Engineer: The target is the pilus assembly protein PilZ from Nitrobacteraceae: MDDNRRFPRREIGEPAHVSFNGVSLGCLLVNISEEGAAIEVDNTAYVPERFRLVTSGGVRDCRLVWIKQNRIGVAFDH

The starting binder is an antibody Fv: VH: QVQLQQSGAELVRPGTSVKVSCKASGYTFTDYAIEWIKQRPGQGLEWIGVIDPFFDNTNYNEKFRVKATLTADKSSSTAYMQLSSLTSDDSAVYFCARNPFDYWGQGTLVTVSA VL: DIVMTQAAPSVPVTPGESVSISCRSSKSLQGEIGLNYLFWFLQRPGQSPQVLIYRASNRQSGVPDRFSGSGSGTAFTLRISRVEAEDVGVYYCMQVLQQPLTFGSGTRLEIK

Predicted starting complex, target first:
């Protein structure tokens, strides 16, 4: 199944955090575009459908789009 | 090998305070929040609250907002829960668990006795 | 607060047989993309709870495949096939859709 991305993603391996409900979970930012990102999390069991992604480039409001093993795909709110 | 090691049993008097510790090892302490759960004898489980050691944030179950204070010390990879103004209703086993509940401490028995 | 109901306080079982444990929530635990924010735990006598199932149907690493979770929305089931003596304990469901996180009252599995 092809990705529905409008723009190319930049491949990176940057430490980041998923932040929600007063907690955060350390993760790895795998790739990012203007519209979304893929991140790796050791355990996806509790990742909510809405959260903030905290990176060196700032904080983005996100919606969870998919979970696949230890990866999650997110879309940014604009 | 992720481990959460809790402090030992406490026998305390009503009206006093107690501080339970939860020492984490085997993972990056600031990558995971610590949840606290209460279990009274013969009763179920109650969620007390959560602390995020990375941002030093807390959220509490409203039932426990005045009773419990959650803190964390990054340098020792240790989370703490202080219970204040103890009554017999506070007698229970208290667990810490790593978000998302994949690892739990062994529990700390708190007994409040006159 | 979301109320979690486990109608059966205990379930007797003969070793080798199968058993199902039910859990209901007062509000749908299903999110917009279809995930169900429900956990199942086992607490063996004298031990801490351990997670068995996350997101209603995903088995935690290291949990035998004779444990399975199913259901969605407000009704969930934990199935244990070929029950063994080590499965004795109290089974709890827990919702993680919203704070405060809330547990069911527990269902004790007893070998008869």
């Amino acid at each position: 199944m092809d990705d529905n991305r409008r723009f190319p993603r930049r491949e990176i391996g940057e430490p980041a955090h998923v932040s929600f409900n007063g907690v955060s979970l350390g993760c790895l930012l795998v790739n990012i575009s203007e519209e979304g990102a893929a991140i790796e999390v050791d355990n996806t069991a509790y990742v909510p459908e809405r959260f903030r992604l905290v990176t060196s480039g700032g904080v983005r409001d996100c919606r969870l789009v998919w979970i696949k093993q230890n990866r999650i795909g997110v879309a940014f709110d604009h | 090998q992720v481990q959460l090691q809790q402090s030992g049993a406490e026998l305390v008097r009503p009206g006093t305070s107690v501080k339970v510790s939860c020492k984490a090892s085997g993972y990056t302490f600031t990558d995971y929040a610590i949840e606290w759960i209460k279990q009274r004898p013969g009763q179920g489980l109650e969620w007390i609250g959560v602390i995020d050691p990375f941002f030093d944030n807390t959220n509490y179950n409203e039932k426990f907002r005045v009773k419990a204070t959650l803190t964390a010390d990054k340098s020792s990879s240790t989370a703490y829960m202080q219970l204040s103004s103890l009554t017999s209703d506070d007698s229970a086993v208290y667990f810490c668990a790593r978000n998302p509940f994949d690892y739990w401490g062994q529990g700390t028995l708190v007994t409040v006795s006159a | 607060d979301i109320v979690m109901t486990q109608a059966a306080p205990s379930v007797p079982v003969t070793p080798g047989e199968s058993v199902s444990i039910s859990c209901r929530s007062s509000k749908s635990l299903q999110g917009e993309i279809g995930l169900n924010y429900l956990f199942w735990f086992l607490q063996r006598p004298g031990q801490s709870p351990q997670v068995l199932i996350y997101r209603a149907s995903n088995r935690q690493s290291g949990v035998p495949d004779r444990f399975s979770g199913s259901g969605s929305g407000t009704a969930f089931t934990l199935r244990i096939s070929r029950v063994e003596a080590e499965d004795v304990g109290v089974y709890y469901c827990m919702q993680v859709l919203q704070q405060p996180l809330t547990f069911g009252s527990g269902t004790r599995l007893e070998i008869k």

How does it sit?

Analyst: Every structure and binding outcome here is a computational prediction, not an assay result. Numbering is sequential along each chain, and binder residues are marked heavy or light.

Heavy CDR1 and CDR2 lie along the target's strands and turn from His17 to Gly26, where heavy Asp52 hydrogen-bonds to target Ser24. Both CDR3 loops gather around target Tyr46. Along that same target loop, light Arg55 reaches Thr44 and light CDR1 covers Glu49.

Engineer: Does isoleucine in place of heavy Val50 make the binder stick better?

Analyst: No, predicted binding is worse. Either side chain rests against target Val23, but hydrogen bonds disappear between heavy Asp102 and target Asn43, and between light Gln99 and target Asn21. The extra bulk may shift the fit.

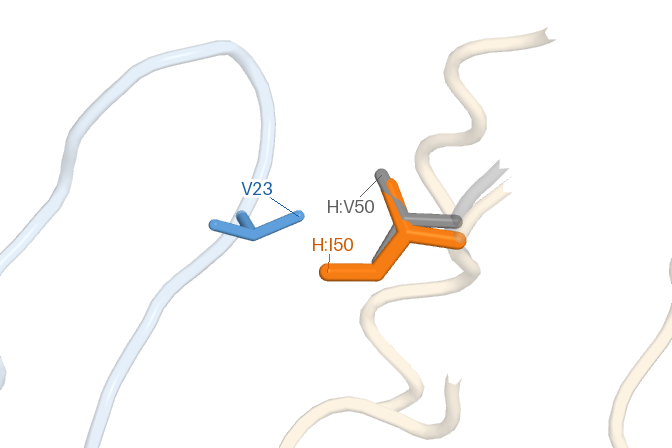
Isoleucine (orange) in place of heavy Val50 (gray), with target Val23 (blue). Dashes in these pictures mark polar contacts in a single prediction; the description keeps to bonds found in a majority of the models.

Engineer: Is binding better or worse with aspartate in place of heavy Phe54?

Analyst: Far worse, by prediction. The ring lies against target His17, whereas aspartate hydrogen-bonds to it. That polar link apparently cannot replace a broad aromatic surface.

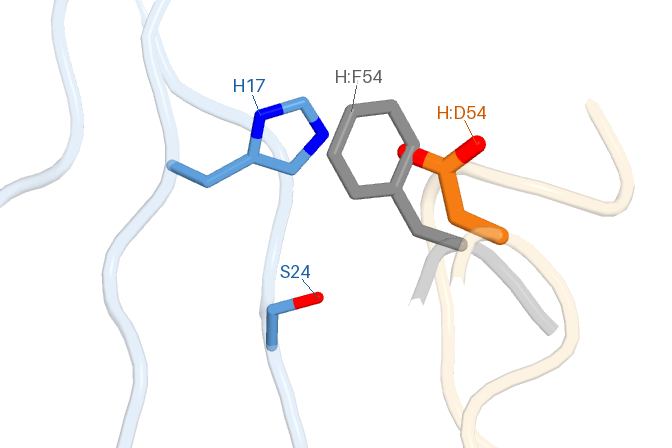
Aspartate in place of heavy Phe54, with target His17 and Ser24.

Engineer: Is valine in place of heavy Pro100 worth it?

Analyst: Not for binding; no change is expected. Proline nestles against target Asn43, Ala45 and Tyr46. Valine keeps Asn43 and trades the others for target Leu25, seemingly an even exchange.

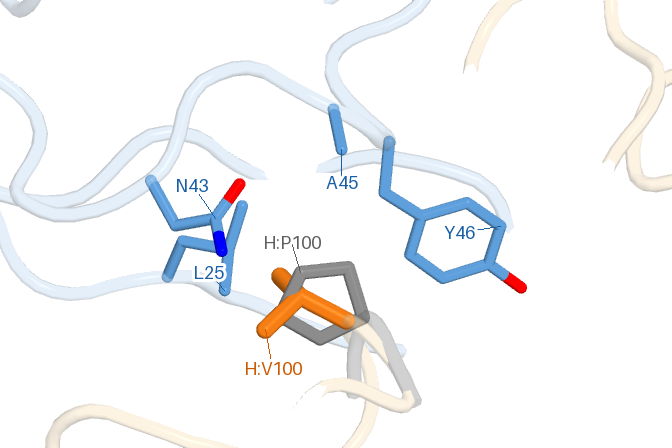
Valine in place of heavy Pro100, with target Leu25, Asn43, Ala45 and Tyr46.

Engineer: With leucine in place of heavy Asp52, does the variant hold on as well?

Analyst: No, it is predicted to hold far less well. Aspartate hydrogen-bonds to the backbone and side chain of target Ser24, which leucine's side chain cannot do. The variant cannot be placed reliably, so that explanation rests on chemistry alone.

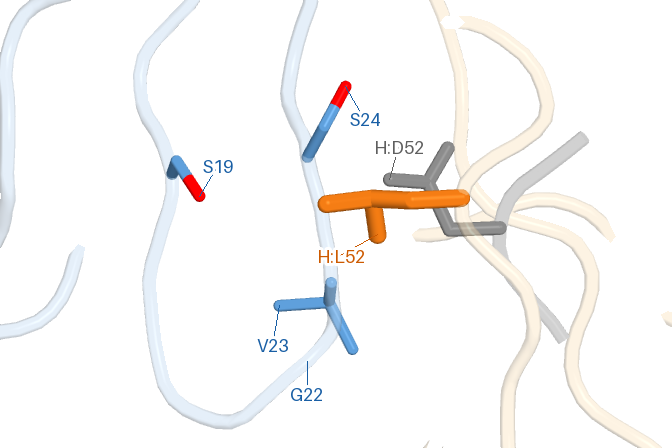
Leucine in place of heavy Asp52, with target Ser19, Gly22, Val23 and Ser24.

Engineer: What happens with glutamate in place of light Gln98?

Analyst: Predicted binding stays put. Neither residue keeps in touch with the target, so the added charge probably has little to act on.

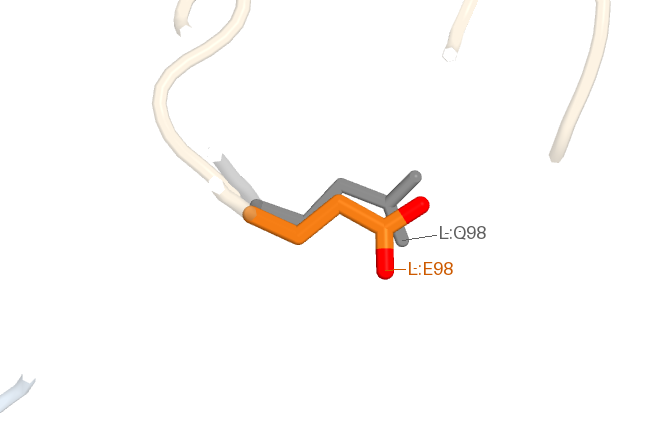
Glutamate in place of light Gln98, with no target residue near enough to draw.

Engineer: Does isoleucine in place of heavy Asp52 improve binding?

Analyst: No, computed binding is far worse. Isoleucine touches target Gly22, Val23 and Ser24 but gives up the hydrogen bonding, while heavy Ala33 and Val50 lose contact with target Val23. New bonds from heavy CDR1 to target His17 apparently cannot compensate.

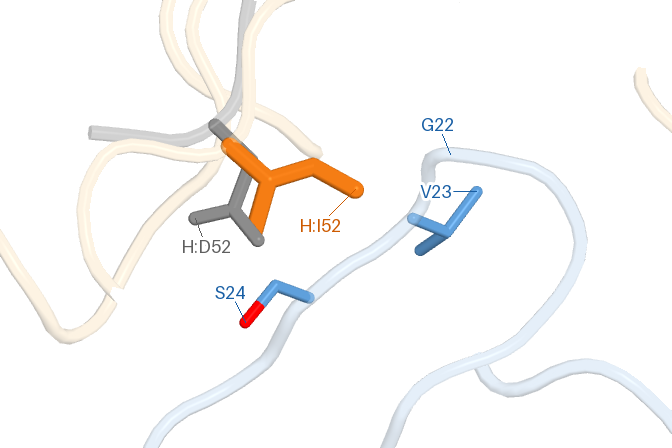
Isoleucine in place of heavy Asp52, with target Gly22, Val23 and Ser24.

Engineer: Is arginine in place of heavy Asn57 better or worse than the parent sequence?

Analyst: Neither; predicted binding is about the same. Arginine keeps the contact with target Gly22 and adds hydrogen bonds to Ser19 and the Val23 backbone. These may only repay the cost of immobilizing a long side chain and drawing it out of water.

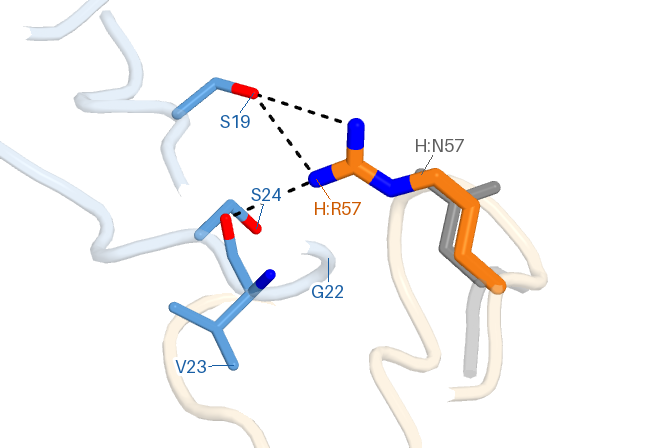
Arginine in place of heavy Asn57, with target Ser19, Gly22, Val23 and Ser24.

Engineer: How about phenylalanine in place of light Gly31? Worth it?

Analyst: Probably not; binding is predicted to fall. Glycine only grazes target Glu49, while phenylalanine presses against it. A greasy ring is a poor partner for a carboxylate, and the loop may need glycine's flexibility.

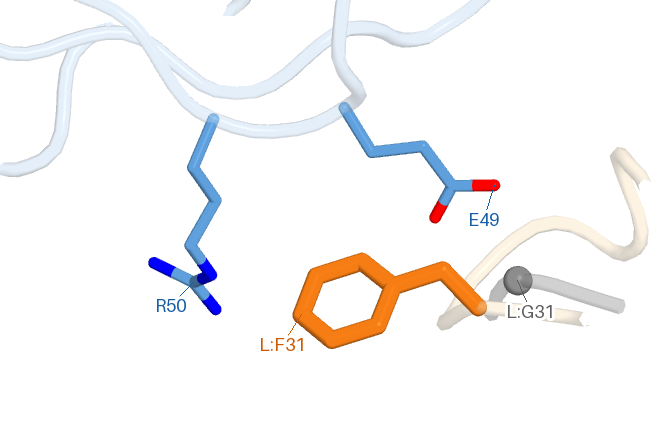
Phenylalanine in place of light Gly31, with target Glu49 and Arg50.

Engineer: Does the hold survive histidine in place of light Ile33?

Analyst: Not fully; the modelled hold is weaker. Isoleucine fits against target Glu49 and Leu64, with its backbone bonded to Glu49. Histidine hydrogen-bonds to Glu49 and the Leu64 backbone but loses the packing against Leu64, suggesting that the nonpolar contact matters more.

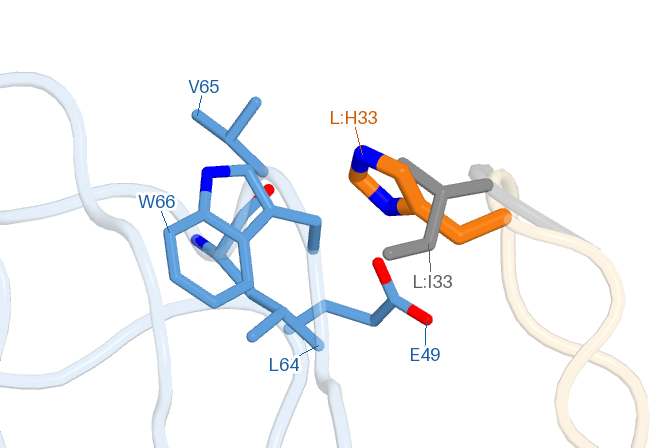
Histidine in place of light Ile33, with target Glu49, Leu64, Val65 and Trp66.

Engineer: What happens with glutamate in place of heavy Asn57?

Analyst: Predicted binding goes up, and this variant becomes the parent sequence. Contact with target Gly22 gives way to a salt bridge with target Arg52. Nearby hydrogen bonds rearrange: heavy Asp31 gains a bond to target His17, for example, and heavy Asp52 releases the target Ser24 backbone. Since arginine here made no difference, the complementary charge is the likely cause.

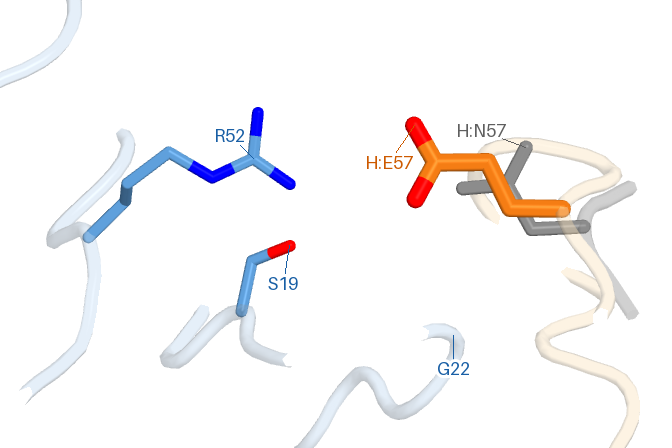
Glutamate in place of heavy Asn57, with target Ser19, Gly22 and Arg52.

Engineer: Does leucine in place of heavy Phe55 make that new parent sequence stick better?

Analyst: Yes, predicted binding improves, and this edit is carried forward too. Phenylalanine lies against target Ser19, Ser24 and Val54, whereas leucine only brushes Ser19, Ser24 and Arg52. Meanwhile heavy Phe54 settles onto target Ser24 and Val54, and heavy Asn59 regains a bond to the target Asn21 backbone that the previous edit removed. The smaller residue may let its neighbours fit better.

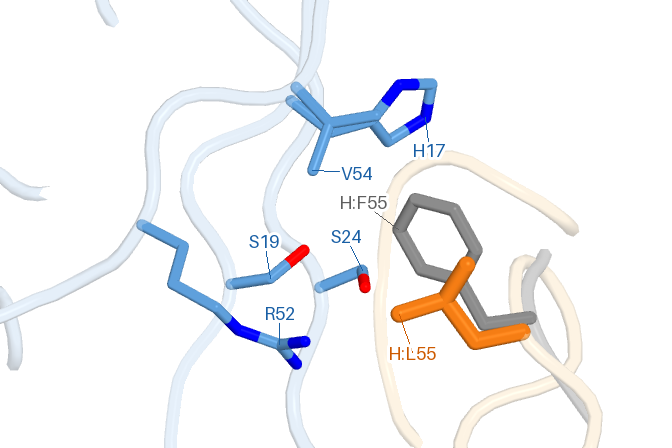
Leucine in place of heavy Phe55, with target His17, Ser19, Ser24, Arg52 and Val54.

Engineer: Is binding better or worse with isoleucine in place of light Arg55?

Analyst: Worse; computed binding drops sharply. In the parent sequence, arginine hydrogen-bonds to the backbone and side chain of target Thr44. Isoleucine merely leans on target Ala45, and probably lacks both the reach and the polarity needed.

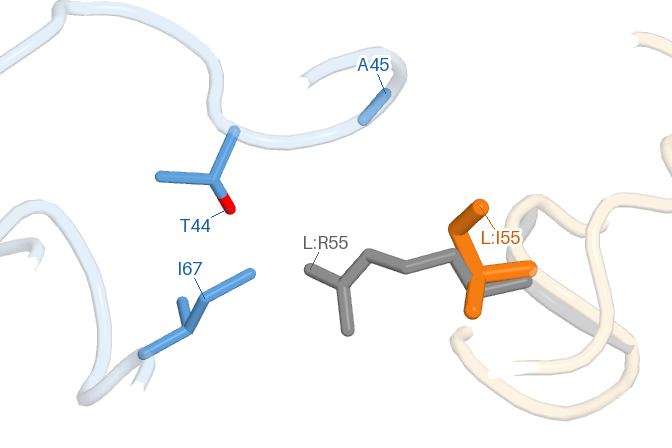
Isoleucine in place of light Arg55, with target Thr44, Ala45 and Ile67.

Engineer: Is lysine in place of light Gly31 worthwhile?

Analyst: Probably not; weaker binding is expected. Lysine makes fuller contact with target Glu49 than glycine does, yet forms no salt bridge, and heavy Val50 parts from target Gly22. With phenylalanine also unfavorable, the likely need is glycine's small size or backbone freedom.

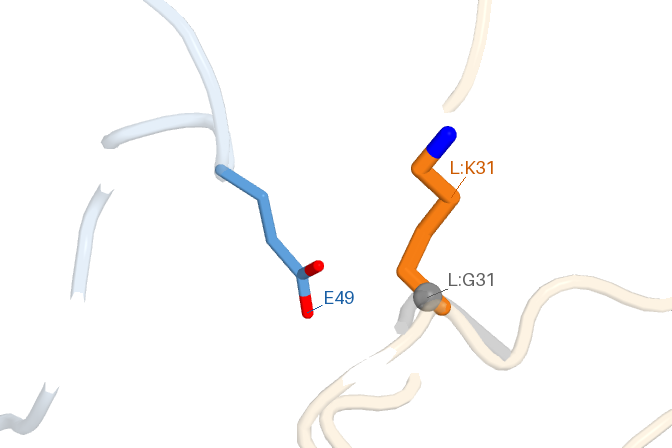
Lysine in place of light Gly31, with target Glu49.

Engineer: With proline in place of heavy Ala33, does the variant hold on as well?

Analyst: No, its predicted hold is much weaker. Proline extends alanine's contact with target Val23 to Ser24 and Leu25, but heavy Tyr32 loses target Leu25, and heavy Val50 and Asp52 lose their packing against target Gly22. The rigid ring may distort the surrounding fit.

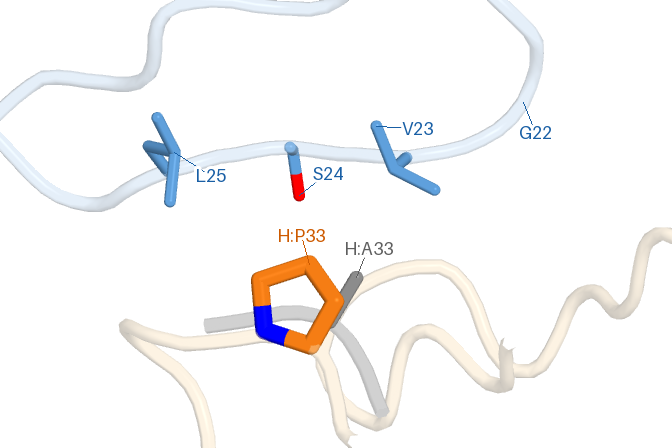
Proline in place of heavy Ala33, with target Gly22, Val23, Ser24 and Leu25.

Engineer: What does asparagine in place of light Tyr54 do to binding?

Analyst: It is expected to stay level, and the parent sequence is unchanged. Either residue at this framework position touches target Ala45, so the ring seems dispensable. Light Arg55 also picks up target Ala45, while light Tyr37 loses a bond to the target Glu49 backbone.

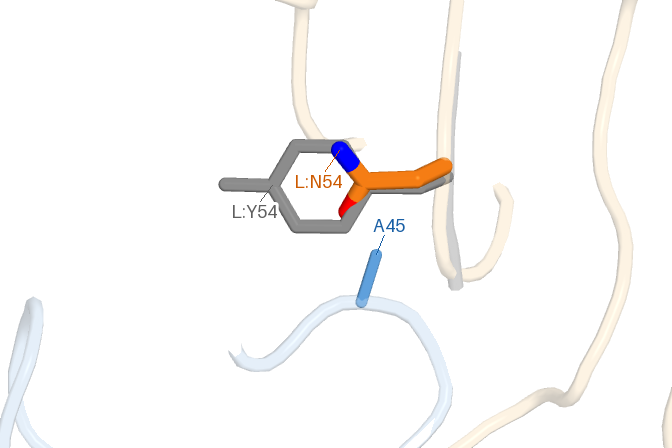
Asparagine in place of light Tyr54, with target Ala45.

Engineer: Does threonine in place of heavy Asp52 strengthen binding?

Analyst: No, predicted binding is much worse. Threonine bonds to the backbone of target Gly22 and Ser24 but loses aspartate's bond to the Ser24 side chain, and heavy CDR1 loses contacts with target His17 and Leu25. Together with leucine and isoleucine, this suggests a need for the carboxylate itself.

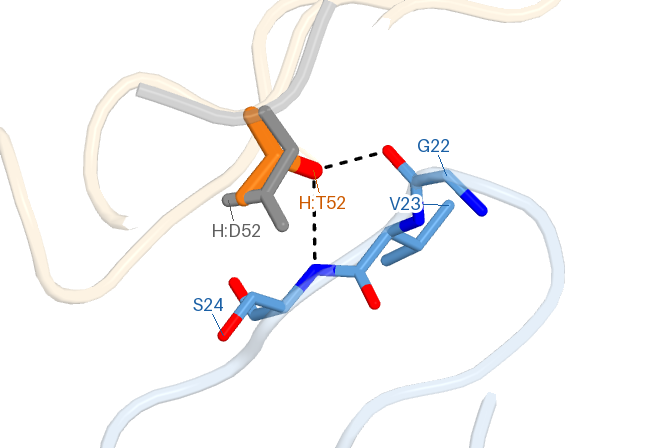
Threonine in place of heavy Asp52, with target Gly22, Val23 and Ser24.

Engineer: Is phenylalanine in place of light Arg55 better or worse than the parent sequence?

Analyst: Worse; modelled binding falls steeply. No dependable arrangement emerges, so the new contacts are unknown. Like isoleucine, phenylalanine cannot supply arginine's hydrogen bonds to target Thr44, a plausible shared cause.

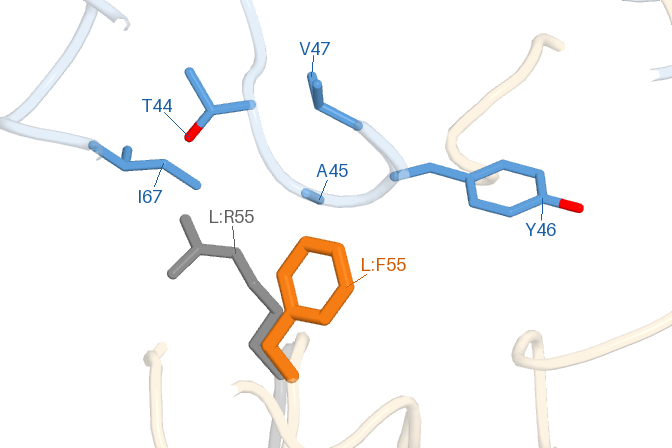
Phenylalanine in place of light Arg55, laid onto the parent sequence's pose, with target Thr44, Ala45, Tyr46, Val47 and Ile67.

Engineer: Which design comes out best overall?

Analyst: The one with glutamate in place of heavy Asn57 and leucine in place of heavy Phe55. It is predicted to bind far better than the start, with a confidently modelled interface: VH: QVQLQQSGAELVRPGTSVKVSCKASGYTFTDYAIEWIKQRPGQGLEWIGVIDPFLDETNYNEKFRVKATLTADKSSSTAYMQLSSLTSDDSAVYFCARNPFDYWGQGTLVTVSA VL: DIVMTQAAPSVPVTPGESVSISCRSSKSLQGEIGLNYLFWFLQRPGQSPQVLIYRASNRQSGVPDRFSGSGSGTAFTLRISRVEAEDVGVYYCMQVLQQPLTFGSGTRLEIK

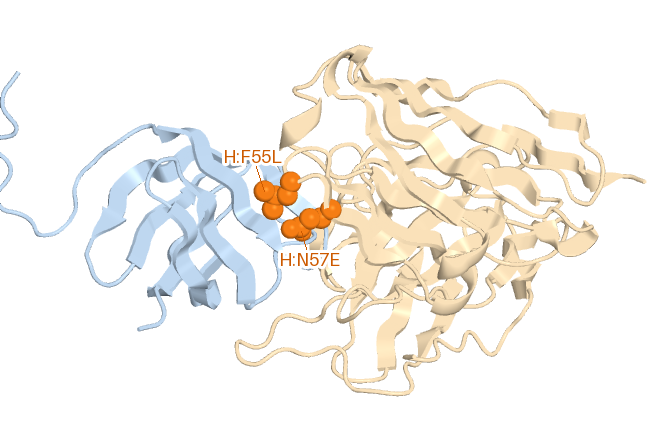
The whole final complex, with the target pale blue, the binder pale orange and the side chains that differ from the start as orange spheres.

Engineer: What does this target want from a binder?

Analyst: Along its strands, the predictions favor aspartate at heavy 52 for target Ser24, an aromatic ring at heavy 54 for target His17 and Val54, and an acidic residue at heavy 57 for target Arg52. At heavy 55 they prefer leucine to phenylalanine, perhaps because it leaves room for the neighbouring ring.

Around its loop, they favor arginine at light 55 to bond with target Thr44, and a nonpolar residue at light 33 against nearby target Leu64. Both CDR3 loops surround target Tyr46, though heavy 100 accepts valine. Light 54 and light 98 also tolerate the edits tried.

The predictions argue against replacing heavy Asp52 or light Arg55, and against adding bulk or rigidity at light Gly31, heavy Ala33 or heavy Val50. An added contact appears to help only when its chemistry suits the target and the neighbouring residues still fit.